The target is an RNA-binding S4 domain-containing protein from Blastocatellia, possibly a single domain of it.

Target sequence: MRLDLFLKISRLIPRRSLAQRFCDSGQIFVNGMVARSAKNVKAGDLIEIRAREEIRVYRIESVPISKQISKGDAANITLLISQSALPIFLSP

Starting antibody Fv, with each chain numbered sequentially: VH: EVKLVESGGDLVKPGGSLKLSCAASGFTFSDFFMSWVRQTPDKRLEWVATILEDGSRTYYPDSVKGRFTISRDNAKNTLYLQMSSLKSEDTAMYYCARGVFLAMPYFDYWGQGTTVTVSS VL: DIELTQSPSSLTVTAGEKVTMSCKSSQSLLLPNGIINALTWYQQKPGQPPKLLIYWASTRHSGVPDRFTGSGSGRDFTLTISSVQAEDLAVYYCQNGHLGTITFGAGTKLELK

Structure prediction before any mutation:
């Protein structure tokens, strides 16, 4: 599944056009590498999302067959691994 | 092939200044956060500075904060470290390192290093 | 700050022997939700820069021989070399990356007879 569609259906970035802009601005990383909106993702992949003041890391638990799923099901296809504020966690 | 080449290391007196450079090639430089890591004469490794991919944020340990400035020129594929108010404790081999995963970072490529000696 | 204690500080072995070295953390390196340990191993051969061996406790970097194995979780981590080769003469460093922090152990020096 395309990264931008996955970000939408998982509700990590619930608008596909916004997910594409995050990819285009270099704010999304898959397995440590900056990822374009068209990159295919699979279960076990790690997604790092850099927002203005925070970093979130998710593991993909499953990639649904349907392009549309319920809010409850969307919460189960990713696992929050880490959430941190940018300045605090790089300071010793 | 990823290459990182440091330069600008020298012998300087305490209180002096020095600017290090790291030339990057073989990858899209602007896609990666970059760090300086130093190795002191006792072979201990110490993180010195990190700069984000677009240069928007920089991070330092207290030991160098206010004295060292990391910067990058993405058009020239070059990373810099401006050092001032140098102390004998800053004597080390300085490595340019490419970072992966800012939230749980590791360095997948290192340069050969450049030596800074601070001595009276 | 998270402190890493590596042991032993040095060891001397014969080629072909199994080698185990320890990295112990003052705090758990297991990220929230209990899956990833932010602990990395580097190899530094004489006169060379550090080289990535293993990231996140157990994942081998591309091109690293199968004889290198990382294990452990939480505060206690192990690097194992199943059959030491002559080219494995190096200092081995562990690195903490927990929640974006960066600290290094003092290293374990591996020497061959």

All structures here are predictions, and every effect on binding is inferred from their computed interface scores, not measured.

## Variant 1

VH D31N + F33Y leaves predicted binding about the same, so the starting design remains the running best. In CDR-H1, N31 rests against target V34 as the aspartate did, suggesting that the charge matters little. Y33, like the phenylalanine, only grazes target R50. VH Y59 loses its contact with target L90 at no evident cost.

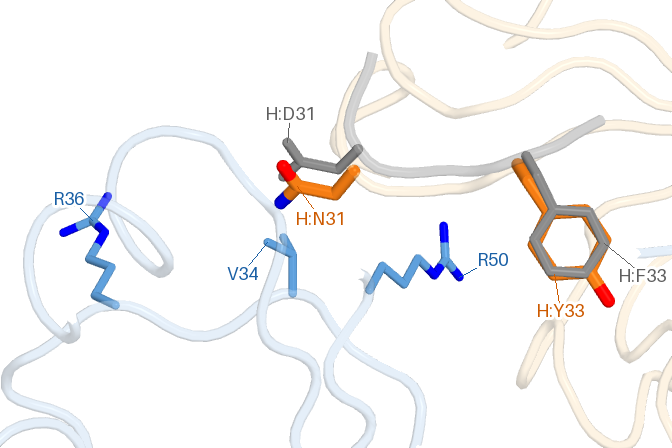
VH D31N + F33Y near target V34, R36 and R50, with old side chains in gray, new ones in orange and target residues in blue. Here and below, any dashes link polar atoms that lie close in one sampled model; the text counts only contacts that most of the models share.

## Variant 2

VH E53Y + VL L31Y is disfavored by the calculation. In the running best, VH E53 in CDR-H2 forms a salt bridge with target R50, and VL L31 in CDR-L1 lies against target I81. The variant cannot be placed reliably on the target. Removing the charge pair is a plausible cause, but the bulkier VL residue could also contribute.

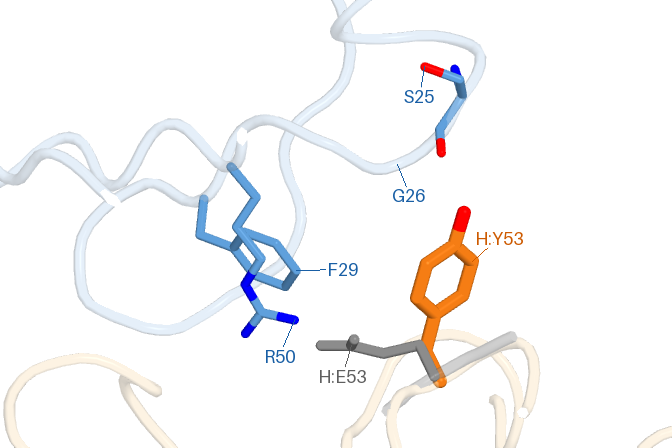
VH E53Y, laid onto the earlier design's pose, near target F29 and R50.

## Variant 3

VH L102E is predicted to impair binding. This CDR-H3 leucine hydrogen-bonds through its backbone to target E48 and packs against target R50, I55 and L90. With glutamate, no dependable binding mode emerges. Although the arginine is nearby, a carboxylate probably fits poorly beside nonpolar side chains and the acidic E48.

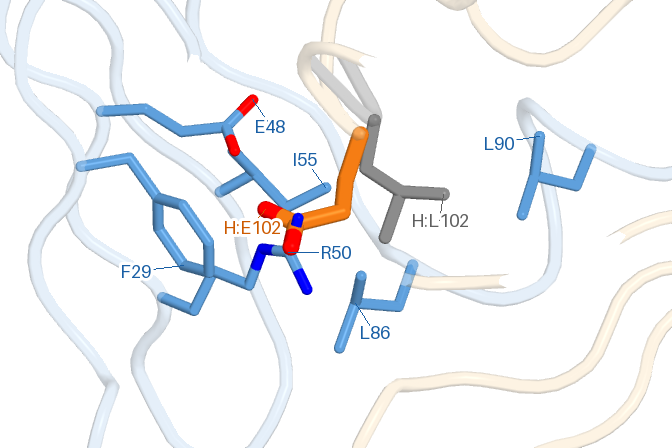
VH L102E, laid onto the earlier design's pose, among target E48, R50, I55 and L90.

## Variant 4

With VH D31P + VL G100S, the modelled interaction gets weaker. VH D31 originally touches target V34, while VL G100 in CDR-L3 only skims target F89 and L90. The new complex is too uncertain to interpret. Proline restricts the backbone and replacing glycine reduces flexibility, so either loop might be disturbed.

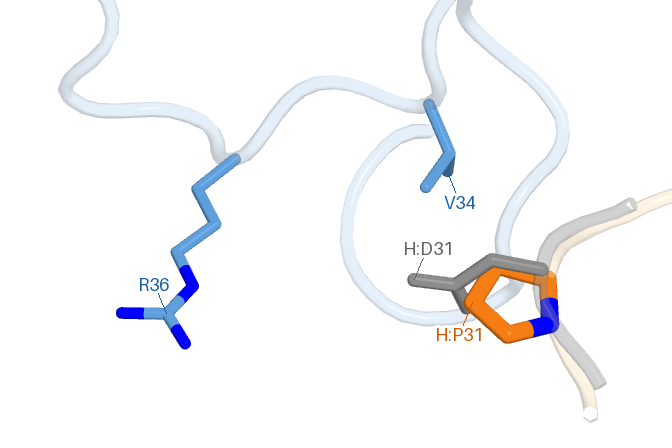
VH D31P beside target V34 and R36.

## Variant 5

VH E53F + L102I + VL I35N is inferior by the score, and its placement is uncertain. The substitutions remove the charge that pairs with target R50, reshape the CDR-H3 side chain against target I55, and put a polar amide where CDR-L1 packed on target R59, L79 and I81. Any of these could be responsible.

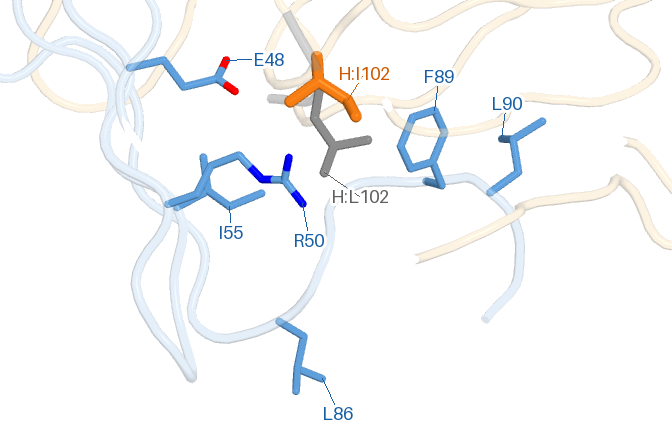
VH L102I near target E48, R50, I55 and L90.

## Variant 6

The calculation disfavors VH L52R + Y59S + VL L99M. VH Y59 in CDR-H2 had covered target L86, P87 and L90, a nonpolar surface too broad for serine. VH L52 had been just within reach of target R50, which might repel a new arginine, and VL L99 had made only glancing contacts. Without a trustworthy pose, these explanations remain conjecture.

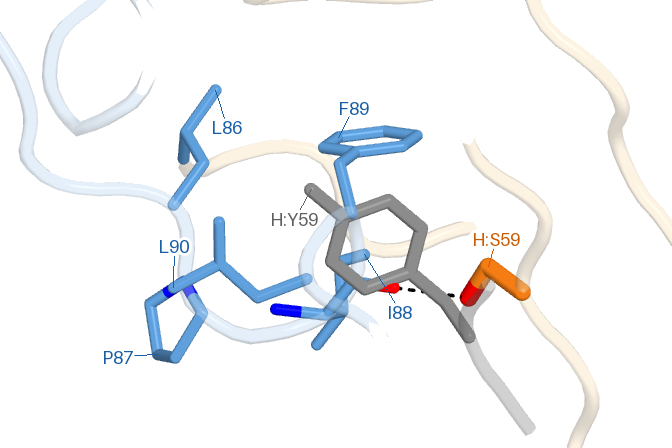
VH Y59S beside the target loop from L86 to L90.

## Variant 7

VL L99N makes no appreciable difference to predicted binding and is not kept. The CDR-L3 leucine brushes target S82 and F89, and the asparagine merely brushes target S84. Elsewhere, VL I36 gains contact with target I81, while VH R57 loses its hydrogen bond to the backbone of target R52. The leucine apparently contributes little.

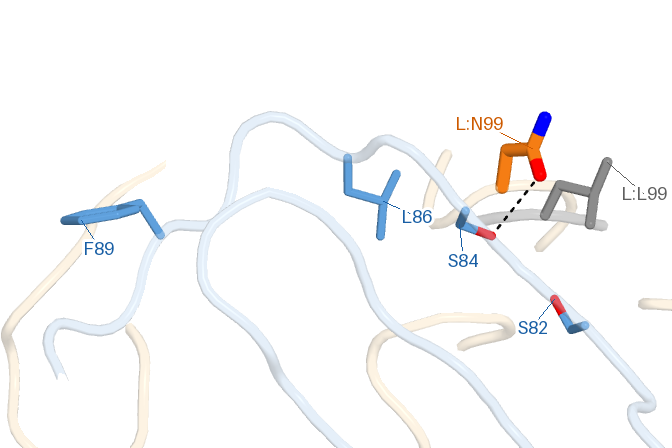
VL L99N near target S82, S84 and F89.

## Variant 8

The modelled interaction gets weaker with VH L102R. No convincing pose replaces the one in which leucine sat against target R50, I55 and L90. Arginine could in principle pair with target E48, but it also brings positive charge toward R50. Since glutamate is disfavored too, the site seems to need nonpolar packing more than either charge.

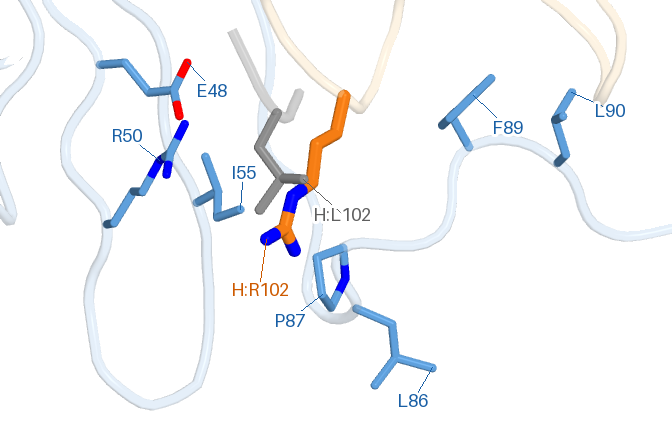
VH L102R among target E48, R50, I55 and L90.

## Variant 9

VH L52W + A103N + VL T101S is about level by the score and is not carried forward. VH W52 packs on target R50 and L86, where leucine hardly reached. VH N103 touches target I55 and hydrogen-bonds to target S82, and VL I36 shifts from target L46 to I81.

However, the backbone hydrogen bonds from VH 102 and 103 to target E48 disappear, as does the one between VL 101 and target F89. Gains and losses may cancel.

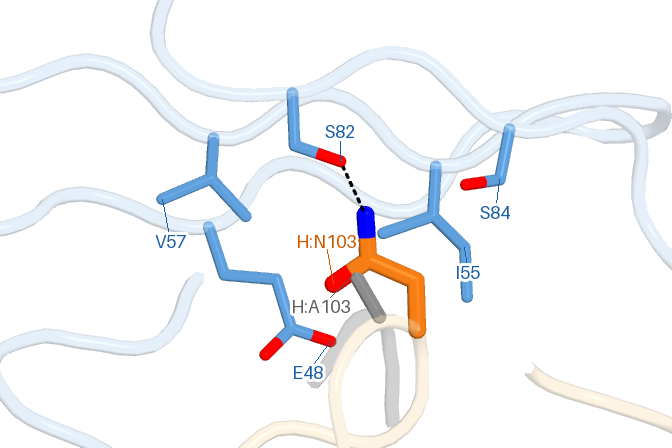
VH A103N near target E48, I55 and S82.

## Variant 10

VH T50M + E53V + VL I35Q is predicted to impair binding. Methionine enlarges a CDR-H2 residue that scarcely met target L90, valine cannot form the salt bridge to target R50, and glutamine replaces the isoleucine against target L79 and I81. The binding mode becomes unclear. As in variant 5, VH 53 and VL 35 change together, so their effects cannot be separated.

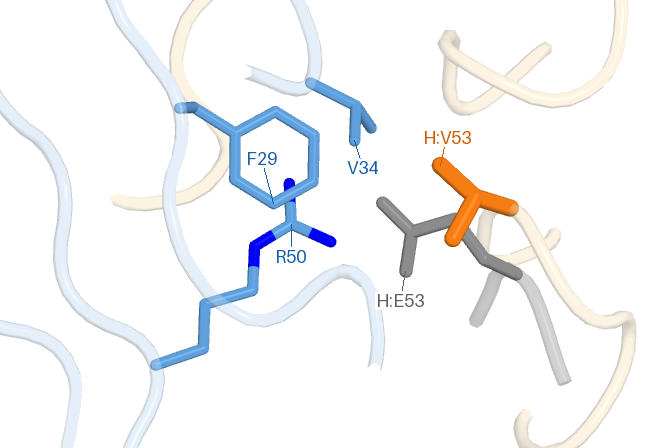
VH E53V near target F29, V34 and R50.

## Variant 11

VH E53D is disfavored by the calculation. Aspartate keeps the negative charge but is one methylene shorter, and the complex is no longer confidently predicted. The salt bridge to target R50 probably depends on glutamate's reach as well as its charge. This also fits the earlier results with tyrosine, phenylalanine and valine here.

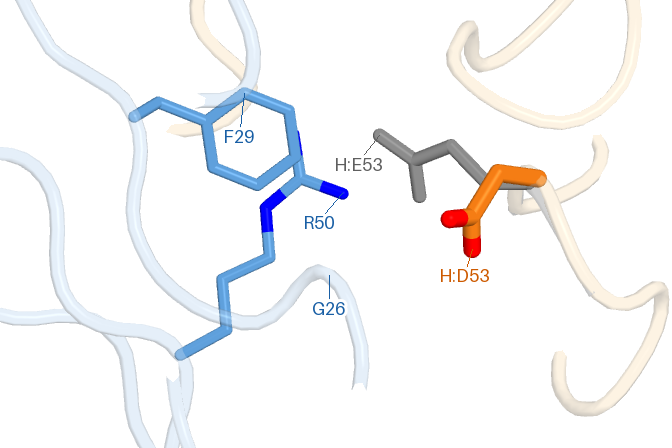
VH E53D, laid onto the earlier design's pose, near target F29 and R50.

## Variant 12

VL P32Y + L99W is predicted to improve binding and becomes the running best. Both original residues lay at the edge of contact. Now Y32 in CDR-L1 packs against target L80 and W99 against target S84, while VH M104 and VL I36 gain contact with target I81. The large rings plausibly fill unused space, though their separate contributions are unknown.

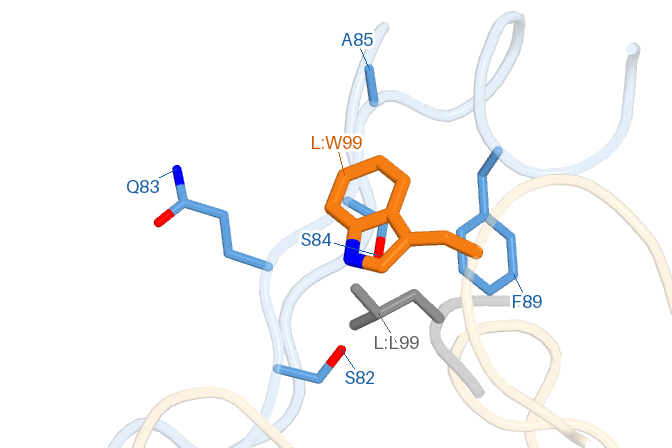
VL L99W beside target S82, S84, A85 and F89.

## Variant 13

With VH F101L, the modelled interaction gets much weaker. In CDR-H3, the phenylalanine spans target N31, G32, L46 and E48, whereas the leucine variant has no reliable pose. Hydrophobicity alone seems insufficient: a broad, flat ring probably suits the surface around the target's glycine better than a smaller, branched side chain.

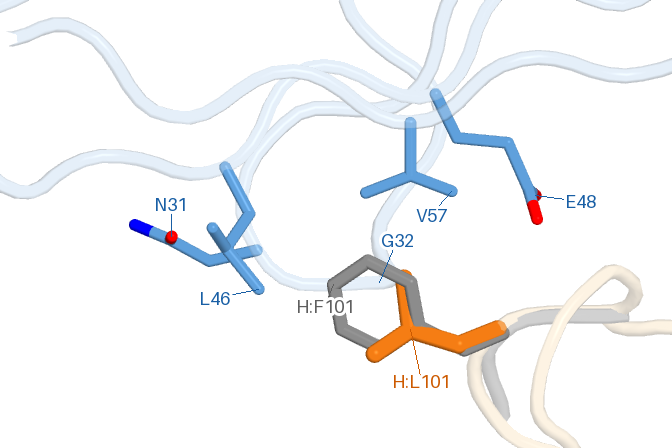
VH F101L among target N31, G32, L46 and E48.

## Variant 14

VL G100I is strongly favored by the calculation and joins VL Y32 and W99 in the running best. The glycine had no persistent target contact, while isoleucine packs against target P87. Covering the proline's nonpolar ring is a likely benefit, though it may not explain the whole gain. The result also shows that, in this background, CDR-L3 does not need glycine here.

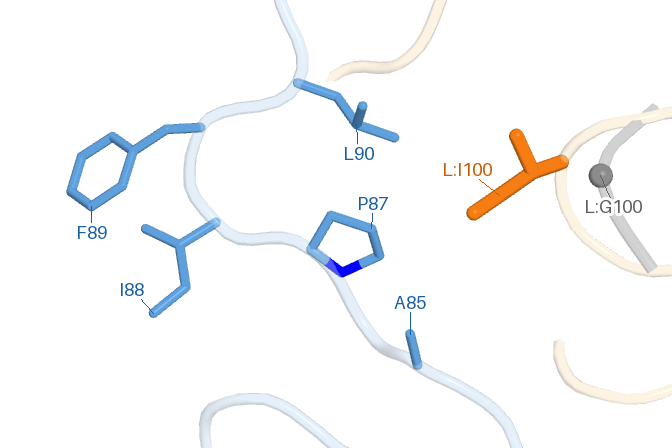
VL G100I beside target P87, I88 and F89.

## Variant 15

VH M104F + VL L31S + H98L is superior by the score, and all three substitutions are kept. Where methionine packed on target V57, VH F104 lies against target V57, I81 and S82. VL S31 only grazes target I81, much as leucine did, and neither residue at VL 98 contacts the target consistently.

Nearby, VH F101 gains target V57, and VL W99 gains target I55 as VH A103 loses it. Fuller packing around the new ring is a reasonable explanation, but no variant isolates it.

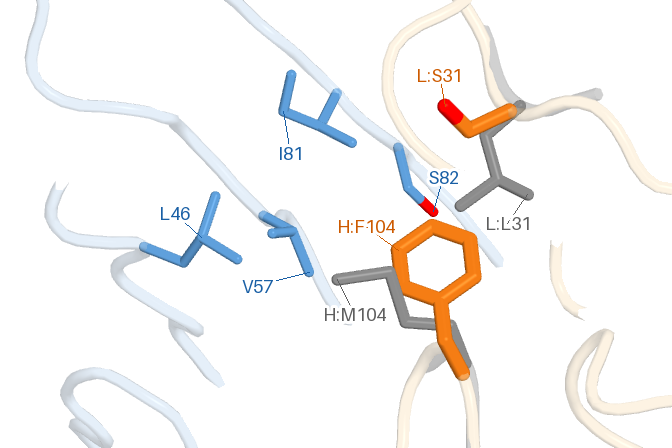
VH M104F + VL L31S near target L46, V57, I81 and S82.

## What the target wants

The overall best design carries VH M104F and VL L31S + P32Y + H98L + L99W + G100I. Its interface is confidently modelled, and its predicted binding is far better than the starting design's.

Final sequence: VH: EVKLVESGGDLVKPGGSLKLSCAASGFTFSDFFMSWVRQTPDKRLEWVATILEDGSRTYYPDSVKGRFTISRDNAKNTLYLQMSSLKSEDTAMYYCARGVFLAFPYFDYWGQGTTVTVSS VL: DIELTQSPSSLTVTAGEKVTMSCKSSQSLLSYNGIINALTWYQQKPGQPPKLLIYWASTRHSGVPDRFTGSGSGRDFTLTISSVQAEDLAVYYCQNGLWITITFGAGTKLELK

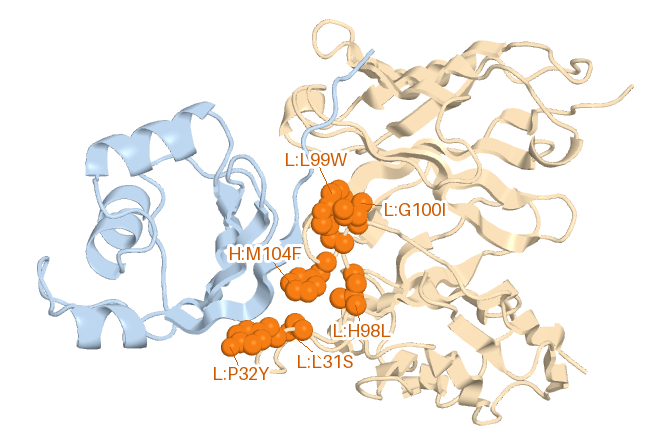
The final complex, with the target in pale blue, the binder in pale orange and the side chains that differ from the start as orange spheres.

The predictions favor a largely nonpolar CDR-H3 against the target's strands: an aromatic ring at VH 101 over target G32 and L46, and leucine at VH 102 against target R50 and I55. Beside them, target R50 calls for the length and charge of glutamate at VH 53. The best design also retains backbone hydrogen bonds from VH 102 and 103 to target E48.

Around this core, the calculation favors larger side chains where contact is sparse. The clearest case is isoleucine at VL 100 against target P87. Aromatics at VL 32, VL 99 and VH 104, around the target stretch from L80 to L86, are supported only in combination. VH Y59 against target P87 and VL I35 against target L79 and I81 look worth keeping, though neither is changed alone.

The predictions argue against charge at VH 102, a smaller aliphatic residue at VH 101, and a shorter or uncharged residue at VH 53. They also discourage exchanging established hydrogen bonds for new contacts, which brings no net gain here.